Biochemist: The target is a SnoaL-like domain-containing protein from Actinomycetes: MTTLEQRLQRLEDLEAIRALDAKYCRVLDDGEWAALVDLFTSDGEFIGLSRARGHEELLAFFSGLAEGGLTAFWHHVTNLEIDLDGDTASVRSFLWQPCVLHGVPHVAAGRYRDTVTRAGGRWRYRTKQVLFHYFAPLSEGWGDGVFTLDAARATHPRHQ

The starting binder is this nanobody: EVQLVESGGGLVKPGGSLRLSCAASGFTLGSNAMAWFRQAPGKEREFVSAISIFGKTEYADSVKGRFTISRDNAKNSLYLQMNSLRAEDTAVYYCAAKRALGIDVSPENVDVWGQGTLVTVSS

Co-folded model of the target and the binder:
Amino acid sequence: MTTLEQRLQRLEDLEAIRALDAKYCRVLDDGEWAALVDLFTSDGEFIGLSRARGHEELLAFFSGLAEGGLTAFWHHVTNLEIDLDGDTASVRSFLWQPCVLHGVPHVAAGRYRDTVTRAGGRWRYRTKQVLFHYFAPLSEGWGDGVFTLDAARATHPRHQ
Amino acid sequence: EVQLVESGGGLVKPGGSLRLSCAASGFTLGSNAMAWFRQAPGKEREFVSAISIFGKTEYADSVKGRFTISRDNAKNSLYLQMNSLRAEDTAVYYCAAKRALGIDVSPENVDVWGQGTLVTVSS
């Protein structure tokens, strides 16, 4: 039997995890790199267009994005599914991201597969992983083999 | 139609150099992780080099310091400068593209392959 206190804690955790994702998008898009890195555990890992683990590598990766040619982006994260288990959770969501890469407008569509953990009353990312289904110039549009059911399933991550 | 077309292969003596080119059509090369693979007769296709959308490069140990991957986004082209060539570098070289995933490109997750260009290193 779940106590009222346990039910309240669960709801508060779910809301805090949603707020974590919202804060991630805002501080990332605004280039607040120190605030962004603080959203990760000390051994937290980002896996996406690059792989970075721990605050030093995370800071170097995110603060270097503009020099690497990714000079603007707007993260729109939706369809959050949170599987909460005590002080840890799995979070899945969808990403729609207009951006500018090498001076050219791009659109990205993908999925996040995250793990988050609560410590000291705060939820942080242990792992944030992005898997892209589509990442191309806006002018390219949807060609053959883009945004198909087979292409979306084919991007399911494989350990390698 | 999405295509990668390699060129620049040929016969070269040991210690020589070649520059391979790969032209992309039907998609934007700079929006993809790009790689070179090679396949010697009777062997499996093996990784040579990769470049991420941010320009971060990776090399197989056997080619580090001798090969340089580069790209020209304006020409939609990928290059492999091969120096100090050895007999064991003899292979068909393939250009490969993978959408929007770092430099971690493997044969099973490549989205587009080129037809290959033969490099022969012989006395």
């Amino acid at each position: 039997m779940t106590t009222l206190e346990q039910r309240l804690q669960r709801l508060e955790d779910l809301e805090a995890i949603r707020a974590l994702d919202a804060k991630y998008c805002r501080v990332l898009d605004d280039g607040e790199w120190a605030a962004l890195v603080d959203l990760f555990t000390s051994d937290g890992e980002f896996i996406g267009l690059s792989r970075a683990r721990g605050h030093e590598e995370l800071l170097a990766f995110f603060s270097g994005l503009a020099e690497g040619g990714l000079t603007a982006f707007w993260h729109h994260v939706t369809n959050l599914e949170i599987d909460l288990d005590g002080d840890t959770a799995s979070v899945r969501s969808f990403l729609w991201q207009p951006c500018v890469l090498h001076g050219v407008p791009h659109v990205a569509a993908g999925r996040y597969r995250d793990t988050v953990t609560r410590a000291g009353g705060r939820w942080r990312y242990r792992t944030k992983q992005v898997l892209f289904h589509y990442f191309a110039p806006l002018s390219e549009g949807w060609g053959d083999g883009v945004f198909t059911l087979d292409a979306a399933r084919a991007t399911h991550p494989r350990h390698q | 139609e999405v295509q990668l077309v390699e060129s620049g292969g040929g016969l070269v003596k040991p210690g020589g150099s070649l520059r391979l080119s790969c032209a992309a059509s039907g998609f934007t090369l700079g929006s993809n992780a790009m790689a070179w693979f090679r396949q010697a007769p009777g062997k499996e296709r093996e990784f040579v080099s990769a470049i991420s959308i941010f320009g971060k490069t990776e090399y197989a140990d056997s080619v580090k310091g001798r090969f340089t991957i580069s790209r020209d986004n304006a020409k939609n082209s990928l290059y492999l400068q091969m120096n100090s060539l050895r007999a064991e570098d003899t292979a068909v070289y393939y250009c490969a593209a993978k959408r929007a995933l770092g430099i971690d490109v493997s044969p099973e997750n490549v989205d587009v392959w080129g037809q290959g260009t033969l490099v022969t290193v012989s006395s």

Where do they meet?

Structural biologist: The target offers hydrophobic side chains, including Leu49, Phe61, Leu70, Phe132 and Phe135, alongside polar Ser50, Arg51, His102, His106 and Glu140. Numbering is sequential along each chain, with no antibody scheme. Every structure and outcome here is a computed prediction, not a laboratory measurement.

Biochemist: What do Phe27Tyr and Ser31His do in CDR1?

Structural biologist: Phe27 grazes target Glu140, and Ser31 hydrogen-bonds to target His106. The pair is predicted to impair binding severely. The mutant cannot be placed reliably on the target, so no contacts explain the loss, though histidine may be too bulky to replace serine.

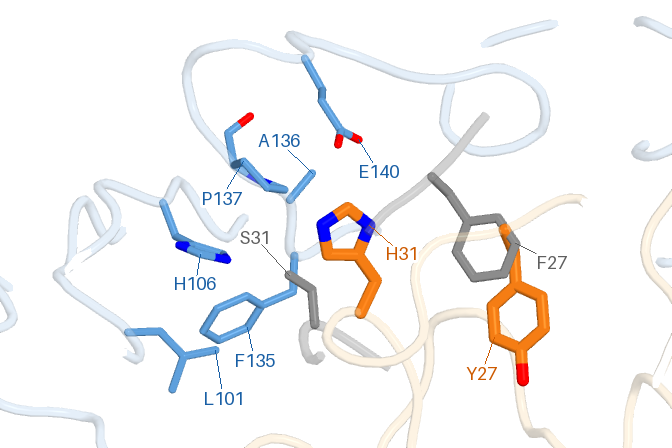
Ser31His and Phe27Tyr near target His106 and Glu140, with old side chains gray, new ones orange and target residues blue. Only one of the repeated predictions is pictured each time, with dashes for its possible hydrogen bonds; the text goes by what most predictions agree on, which may be fewer bonds.

Biochemist: And Ser106Thr, in CDR3?

Structural biologist: Ser106 has no lasting contact with the target, and predicted binding is essentially unchanged. Threonine finds no partner either. The starting design remains the parent sequence, on which each mutant is built.

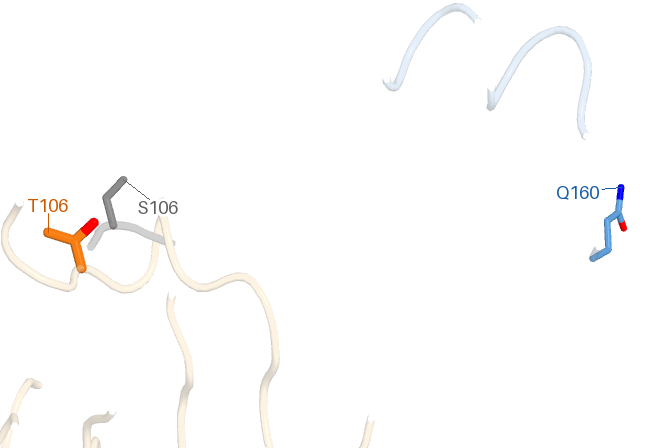
Ser106Thr, shown with target Gln160.

Biochemist: What about Gly30Ile with Ser106Tyr?

Structural biologist: Gly30, in CDR1, brushes target Leu101 and His102, while Ser106 is unengaged. The pair is predicted to be tolerated, without gain, and is not kept. Ile30 rests against target His102, and Tyr106 stays free. The nanobody shifts, bringing its own Leu101 against target Leu49 and Phe135, so extra contacts need not help.

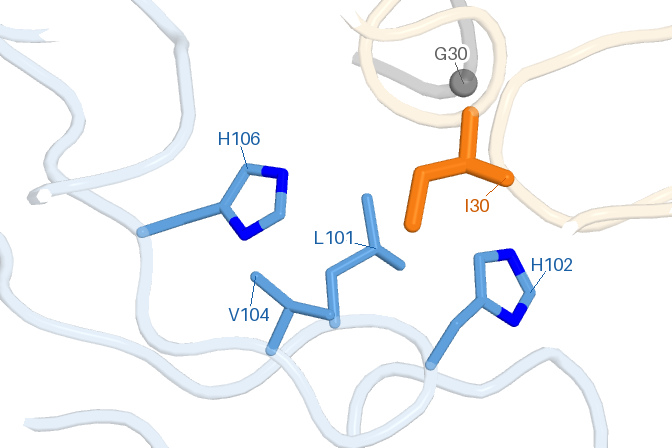
Gly30Ile beside target Leu101, His102, Val104 and His106.

Biochemist: How does Gly30Tyr fare with Ile103Val?

Structural biologist: Gly30 has those same light contacts, and Ile103 in CDR3 has no steady ones. This is a predicted gain, and both substitutions enter the parent sequence. Tyr30 lies against target His102, while Val103 skims target Ile47 and Gly48. An aromatic ring plausibly suits the histidine, but either substitution could be responsible.

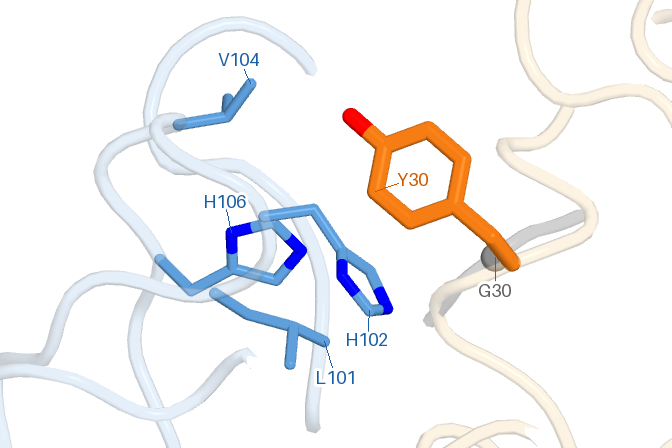
Gly30Tyr beside target Leu101, His102, Val104 and His106.

Biochemist: What happens with Phe54Leu in CDR2?

Structural biologist: Phe54 sits against target Leu49, Leu65, Gly68 and Leu70. Leucine is predicted to improve binding and is carried forward. It meets target Phe61 in place of Leu65 and keeps the rest. Binder Tyr30 also reaches target His106, and binder Leu101 reaches target Phe132. A smaller, branched side chain may fit this greasy patch better.

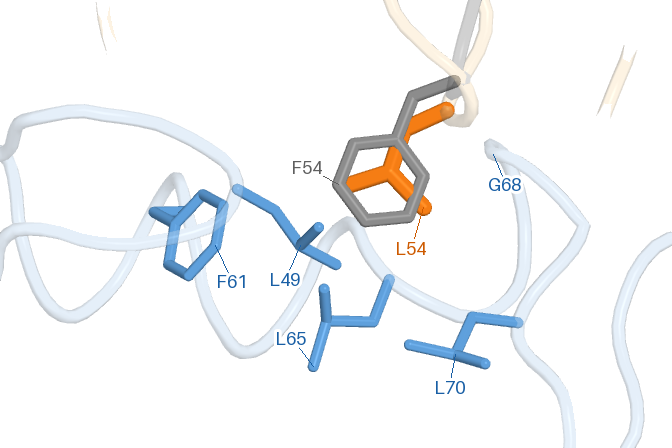
Phe54Leu among target Leu49, Phe61, Leu65, Gly68 and Leu70.

Biochemist: And Ser52Asp with Leu101Pro?

Structural biologist: Ser52 in CDR2 has no stable partner, while Leu101 in CDR3 lies on target Leu49, Phe132 and Phe135. Predicted binding is stronger, so both join the parent sequence. Pro101 keeps those contacts, and Asp52 grazes target Leu49. Binder Lys56 now hydrogen-bonds to target Ser50, binder Val103 leans on that serine, and binder Asp104 forms a salt bridge with target Arg51. Proline may stiffen CDR3 in a useful shape, although aspartate could contribute too.

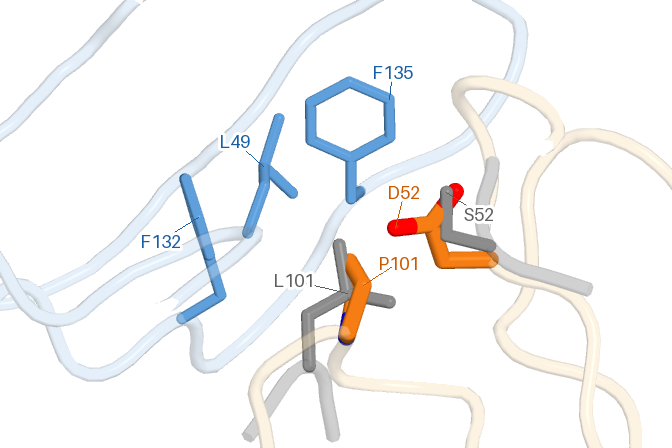
Leu101Pro and Ser52Asp with target Leu49, Phe132 and Phe135.

Biochemist: What does Tyr30Met do?

Structural biologist: Tyr30 here contacts target Leu101, His102 and His106. Methionine is predicted to be neutral, so tyrosine stays. Met30 touches target His102 and Val104. Binder Ile53 gains a backbone hydrogen bond to target His102, while binder Lys56 loses its bond to target Ser50. Apparently this position does not require a ring.

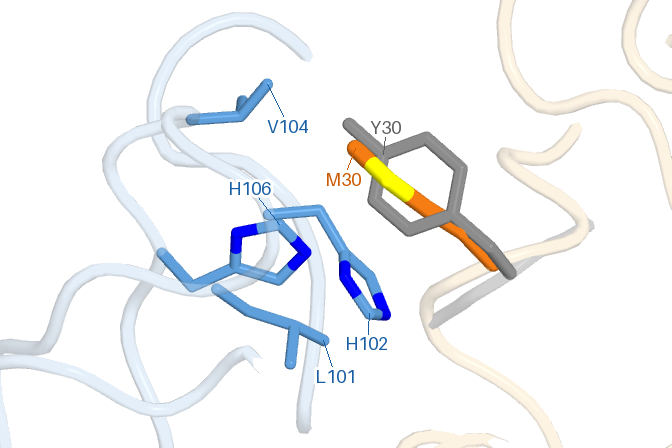
Tyr30Met beside target Leu101, His102, Val104 and His106.

Biochemist: How about Ser31Trp and Lys56Asn?

Structural biologist: Ser31 hydrogen-bonds to target His106, and Lys56 in CDR2 to target Ser50. The predicted loss is large, and neither is retained. No dependable bound arrangement emerges. Tryptophan may crowd a space suited to serine, but its effect cannot be separated from the asparagine's.

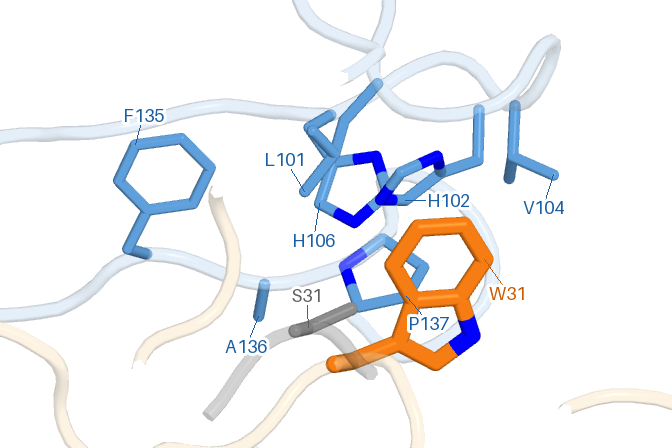
Ser31Trp with target residues including His106, Phe135 and Pro137.

Biochemist: What about Asn32Ser with Gly55Asn?

Structural biologist: Neither Asn32 in CDR1 nor Gly55 in CDR2 steadily touches the target. The pair is predicted to be advantageous, and this mutant becomes the parent sequence. Ser32 remains unengaged, Asn55 brushes target Gly68 and His102, and binder Ile53 gains a backbone hydrogen bond to that histidine. Binder Tyr30, Leu54 and Pro101 lose packing against target Leu101, Leu65 and Phe132, respectively. The loops may settle differently, but the contacts give no clear explanation.

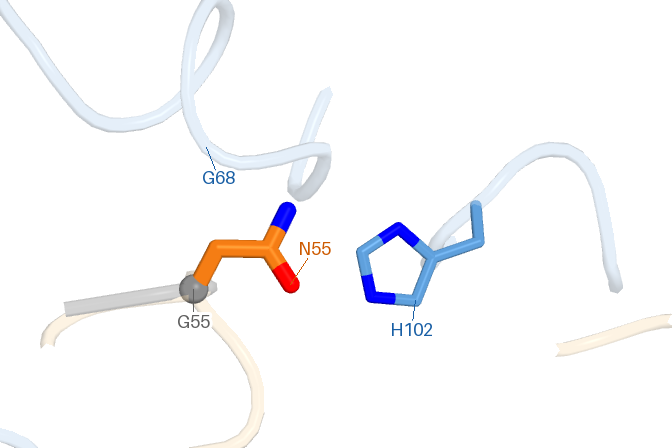
Gly55Asn near target Gly68 and His102.

Biochemist: What follows from Tyr30Gly and Pro101Leu, both starting residues?

Structural biologist: Tyr30 rests on target His102, and Pro101 on target Leu49 and Phe135. Predicted binding is much weaker, so the parent sequence stands. Gly30 makes only glancing contact. Binder Leu101 keeps proline's partners and adds packing and a backbone hydrogen bond with target Phe132. However, framework Arg71 loses its hydrogen bond to target His102, and binder Val103 loses its backbone bond to target Gly48 and contact with target Ser50. The replaced residues may help position other parts of the binder.

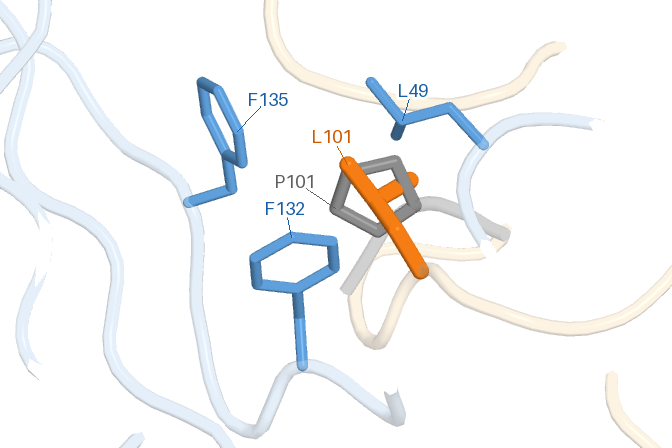
Pro101Leu against target Leu49, Phe132 and Phe135.

Biochemist: And Pro101Phe with Gly102Asn?

Structural biologist: Pro101 covers target Leu49 and Phe135, and neighboring Gly102 skims target Gly48. This mutant is predicted to impair binding and is set aside. Phe101 meets target Phe132 and Phe135 but leaves Leu49, while Asn102 still only skims the glycine. Replacing both proline and glycine may disturb the loop's preferred shape.

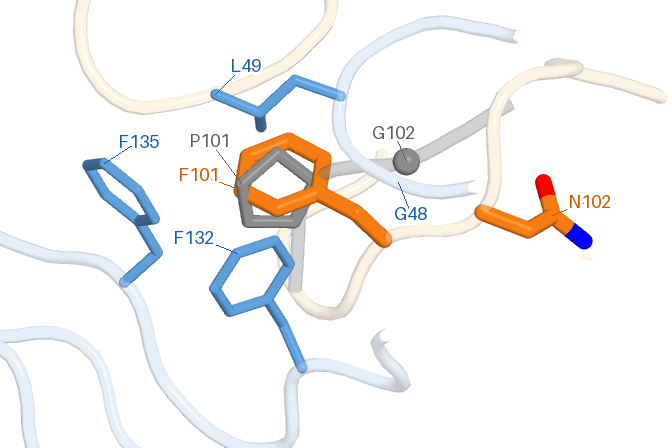
Pro101Phe and Gly102Asn with target Gly48, Leu49, Phe132 and Phe135.

Biochemist: How do Tyr30Gly and Val103Leu fare?

Structural biologist: Tyr30 contacts target His102. Val103 lies against target Ser50 and Arg51 and bonds backbone to backbone with target Gly48. The result is a predicted loss, so neither is kept. Leu103 retains the packing without the hydrogen bond, and Gly30 hardly reaches the target. Binder Pro101 gains target Phe132, but binder Ala100 leaves target His133, and framework Arg71 again loses target His102. The missing hydrogen bonds may account for the cost.

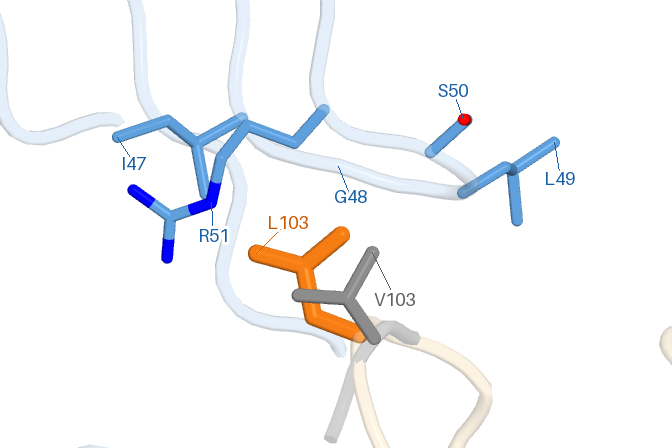
Val103Leu along target Ile47, Gly48, Leu49, Ser50 and Arg51.

Biochemist: What about Pro101Glu and Asp104Gln?

Structural biologist: Pro101 sits on target Leu49 and Phe135, and Asp104 pairs with target Arg51. These substitutions are predicted to be very damaging and are dropped. Glu101 merely grazes target Leu131 and Phe132, Gln104 has no steady partner, and binder Val103 loses its hold on target Gly48, Ser50 and Arg51. Charge is probably unwelcome on the hydrophobic patch and missed beside the arginine.

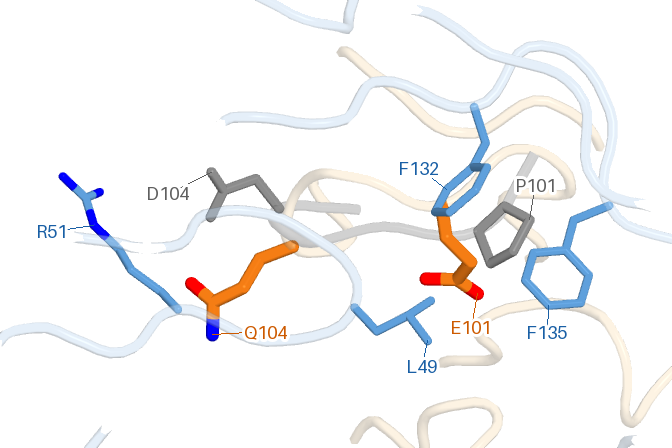
Pro101Glu and Asp104Gln with target Leu49, Arg51, Phe132 and Phe135.

Biochemist: What does Thr28Trp do in CDR1?

Structural biologist: Thr28 rests on target Pro137 and hydrogen-bonds to target Glu140 through backbone and side chain. Predicted binding is far weaker, so threonine stays. Trp28 keeps the proline contact but loses the bonds to glutamate. Binder Tyr30 gains target His106, while framework Arg71 loses target His102. Bulk seems a poor substitute for a small, well-placed hydroxyl.

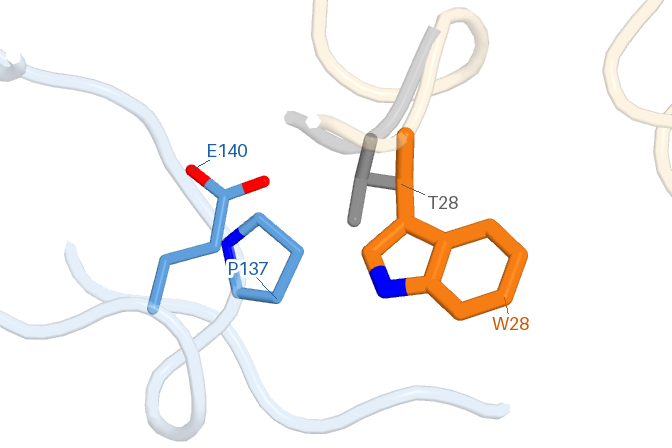
Thr28Trp beside target Pro137 and Glu140.

Biochemist: And Ser31Thr with Asp104Glu?

Structural biologist: Ser31 bonds to target His106, and Asp104 to target Arg51. There is a large predicted loss, leaving the parent sequence unchanged. Thr31 touches the histidine without hydrogen-bonding, Glu104 makes no salt bridge, and binder Ala100 loses target His133. Both substitutions preserve the functional group, suggesting that precise geometry matters at one or both positions.

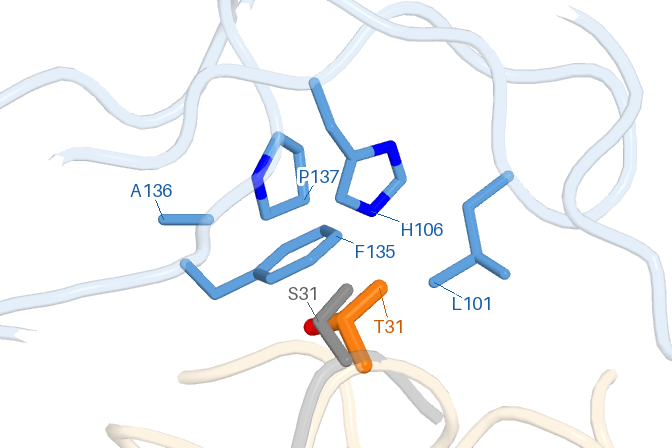
Ser31Thr with target residues including His106, Phe135 and Pro137.

Biochemist: How about Asp52Met with Pro101Met?

Structural biologist: Asp52 brushes target Leu49, while Pro101 lies on that leucine and target Phe135. The pair is predicted to impair binding greatly and is discarded. Met52 finds no partner, Met101 covers target Leu49, Phe132 and Phe135, and binder Tyr30 gains target Val104. Yet binder Val103 loses its bond to target Gly48, and binder Asp104 its salt bridge. Flexible methionine may supply proline's hydrophobicity without its restraint on the loop.

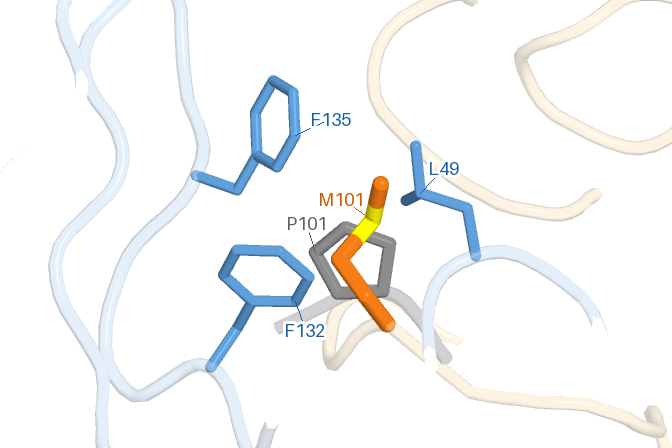
Pro101Met against target Leu49, Phe132 and Phe135.

Biochemist: What happens with Asp52Tyr and Val103Leu?

Structural biologist: Asp52 lightly touches target Leu49, and Val103 engages target Gly48, Ser50 and Arg51. Predicted binding is weaker, and neither is adopted. Tyr52 has no lasting contact. Leu103 spreads over target Leu49, Ser50 and Arg51 but again lacks the backbone bond. Beta-branched valine may align the backbone better, though position 52 could share the blame.

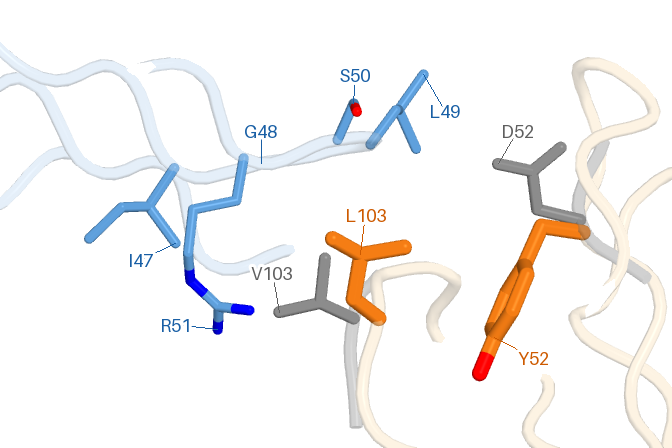
Val103Leu and Asp52Tyr along target Gly48, Leu49, Ser50 and Arg51.

Biochemist: Which design is best overall?

Structural biologist: The one carrying Gly30Tyr, Asn32Ser, Ser52Asp, Phe54Leu, Gly55Asn, Leu101Pro and Ile103Val. Its predicted binding is much stronger than the starting design's, with moderate confidence in the modelled interface. Its sequence is: EVQLVESGGGLVKPGGSLRLSCAASGFTLYSSAMAWFRQAPGKEREFVSAIDILNKTEYADSVKGRFTISRDNAKNSLYLQMNSLRAEDTAVYYCAAKRAPGVDVSPENVDVWGQGTLVTVSS

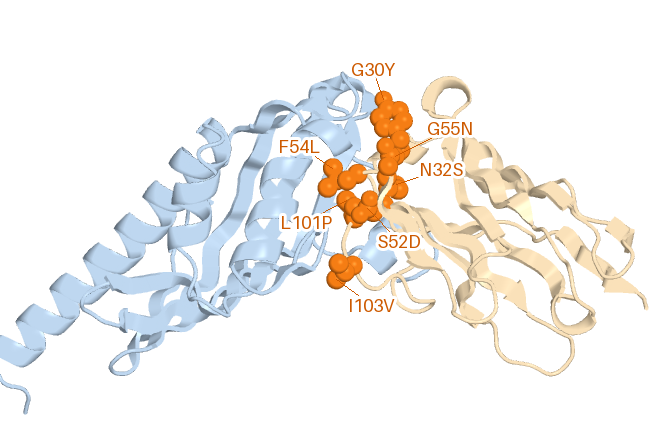
The final complex, with the target pale blue, the binder pale orange and side chains that differ from the start as orange spheres.

Biochemist: So what does this target want from a binder?

Structural biologist: The predictions favor compact hydrophobic residues around target Leu49: binder Ile53, Leu54 and Pro101. In CDR1, they favor small hydroxyl residues, Thr28 for target Glu140 and Ser31 for target His106. Tyrosine or methionine at binder position 30 suits target His102, which also hydrogen-bonds with binder Arg71 and Ile53. In CDR3, they favor Val103 bonded to the backbone of target Gly48, and Asp104 facing target Arg51.

They disfavor tryptophan at binder position 28. With less certainty, because the substitutions come in pairs, they also disfavor enlarging Ser31 or Val103, returning position 30 to glycine, and replacing Asp52, Pro101 or Asp104. Above all, they favor keeping the hydrogen bonds and salt bridge aligned over adding packing at their expense.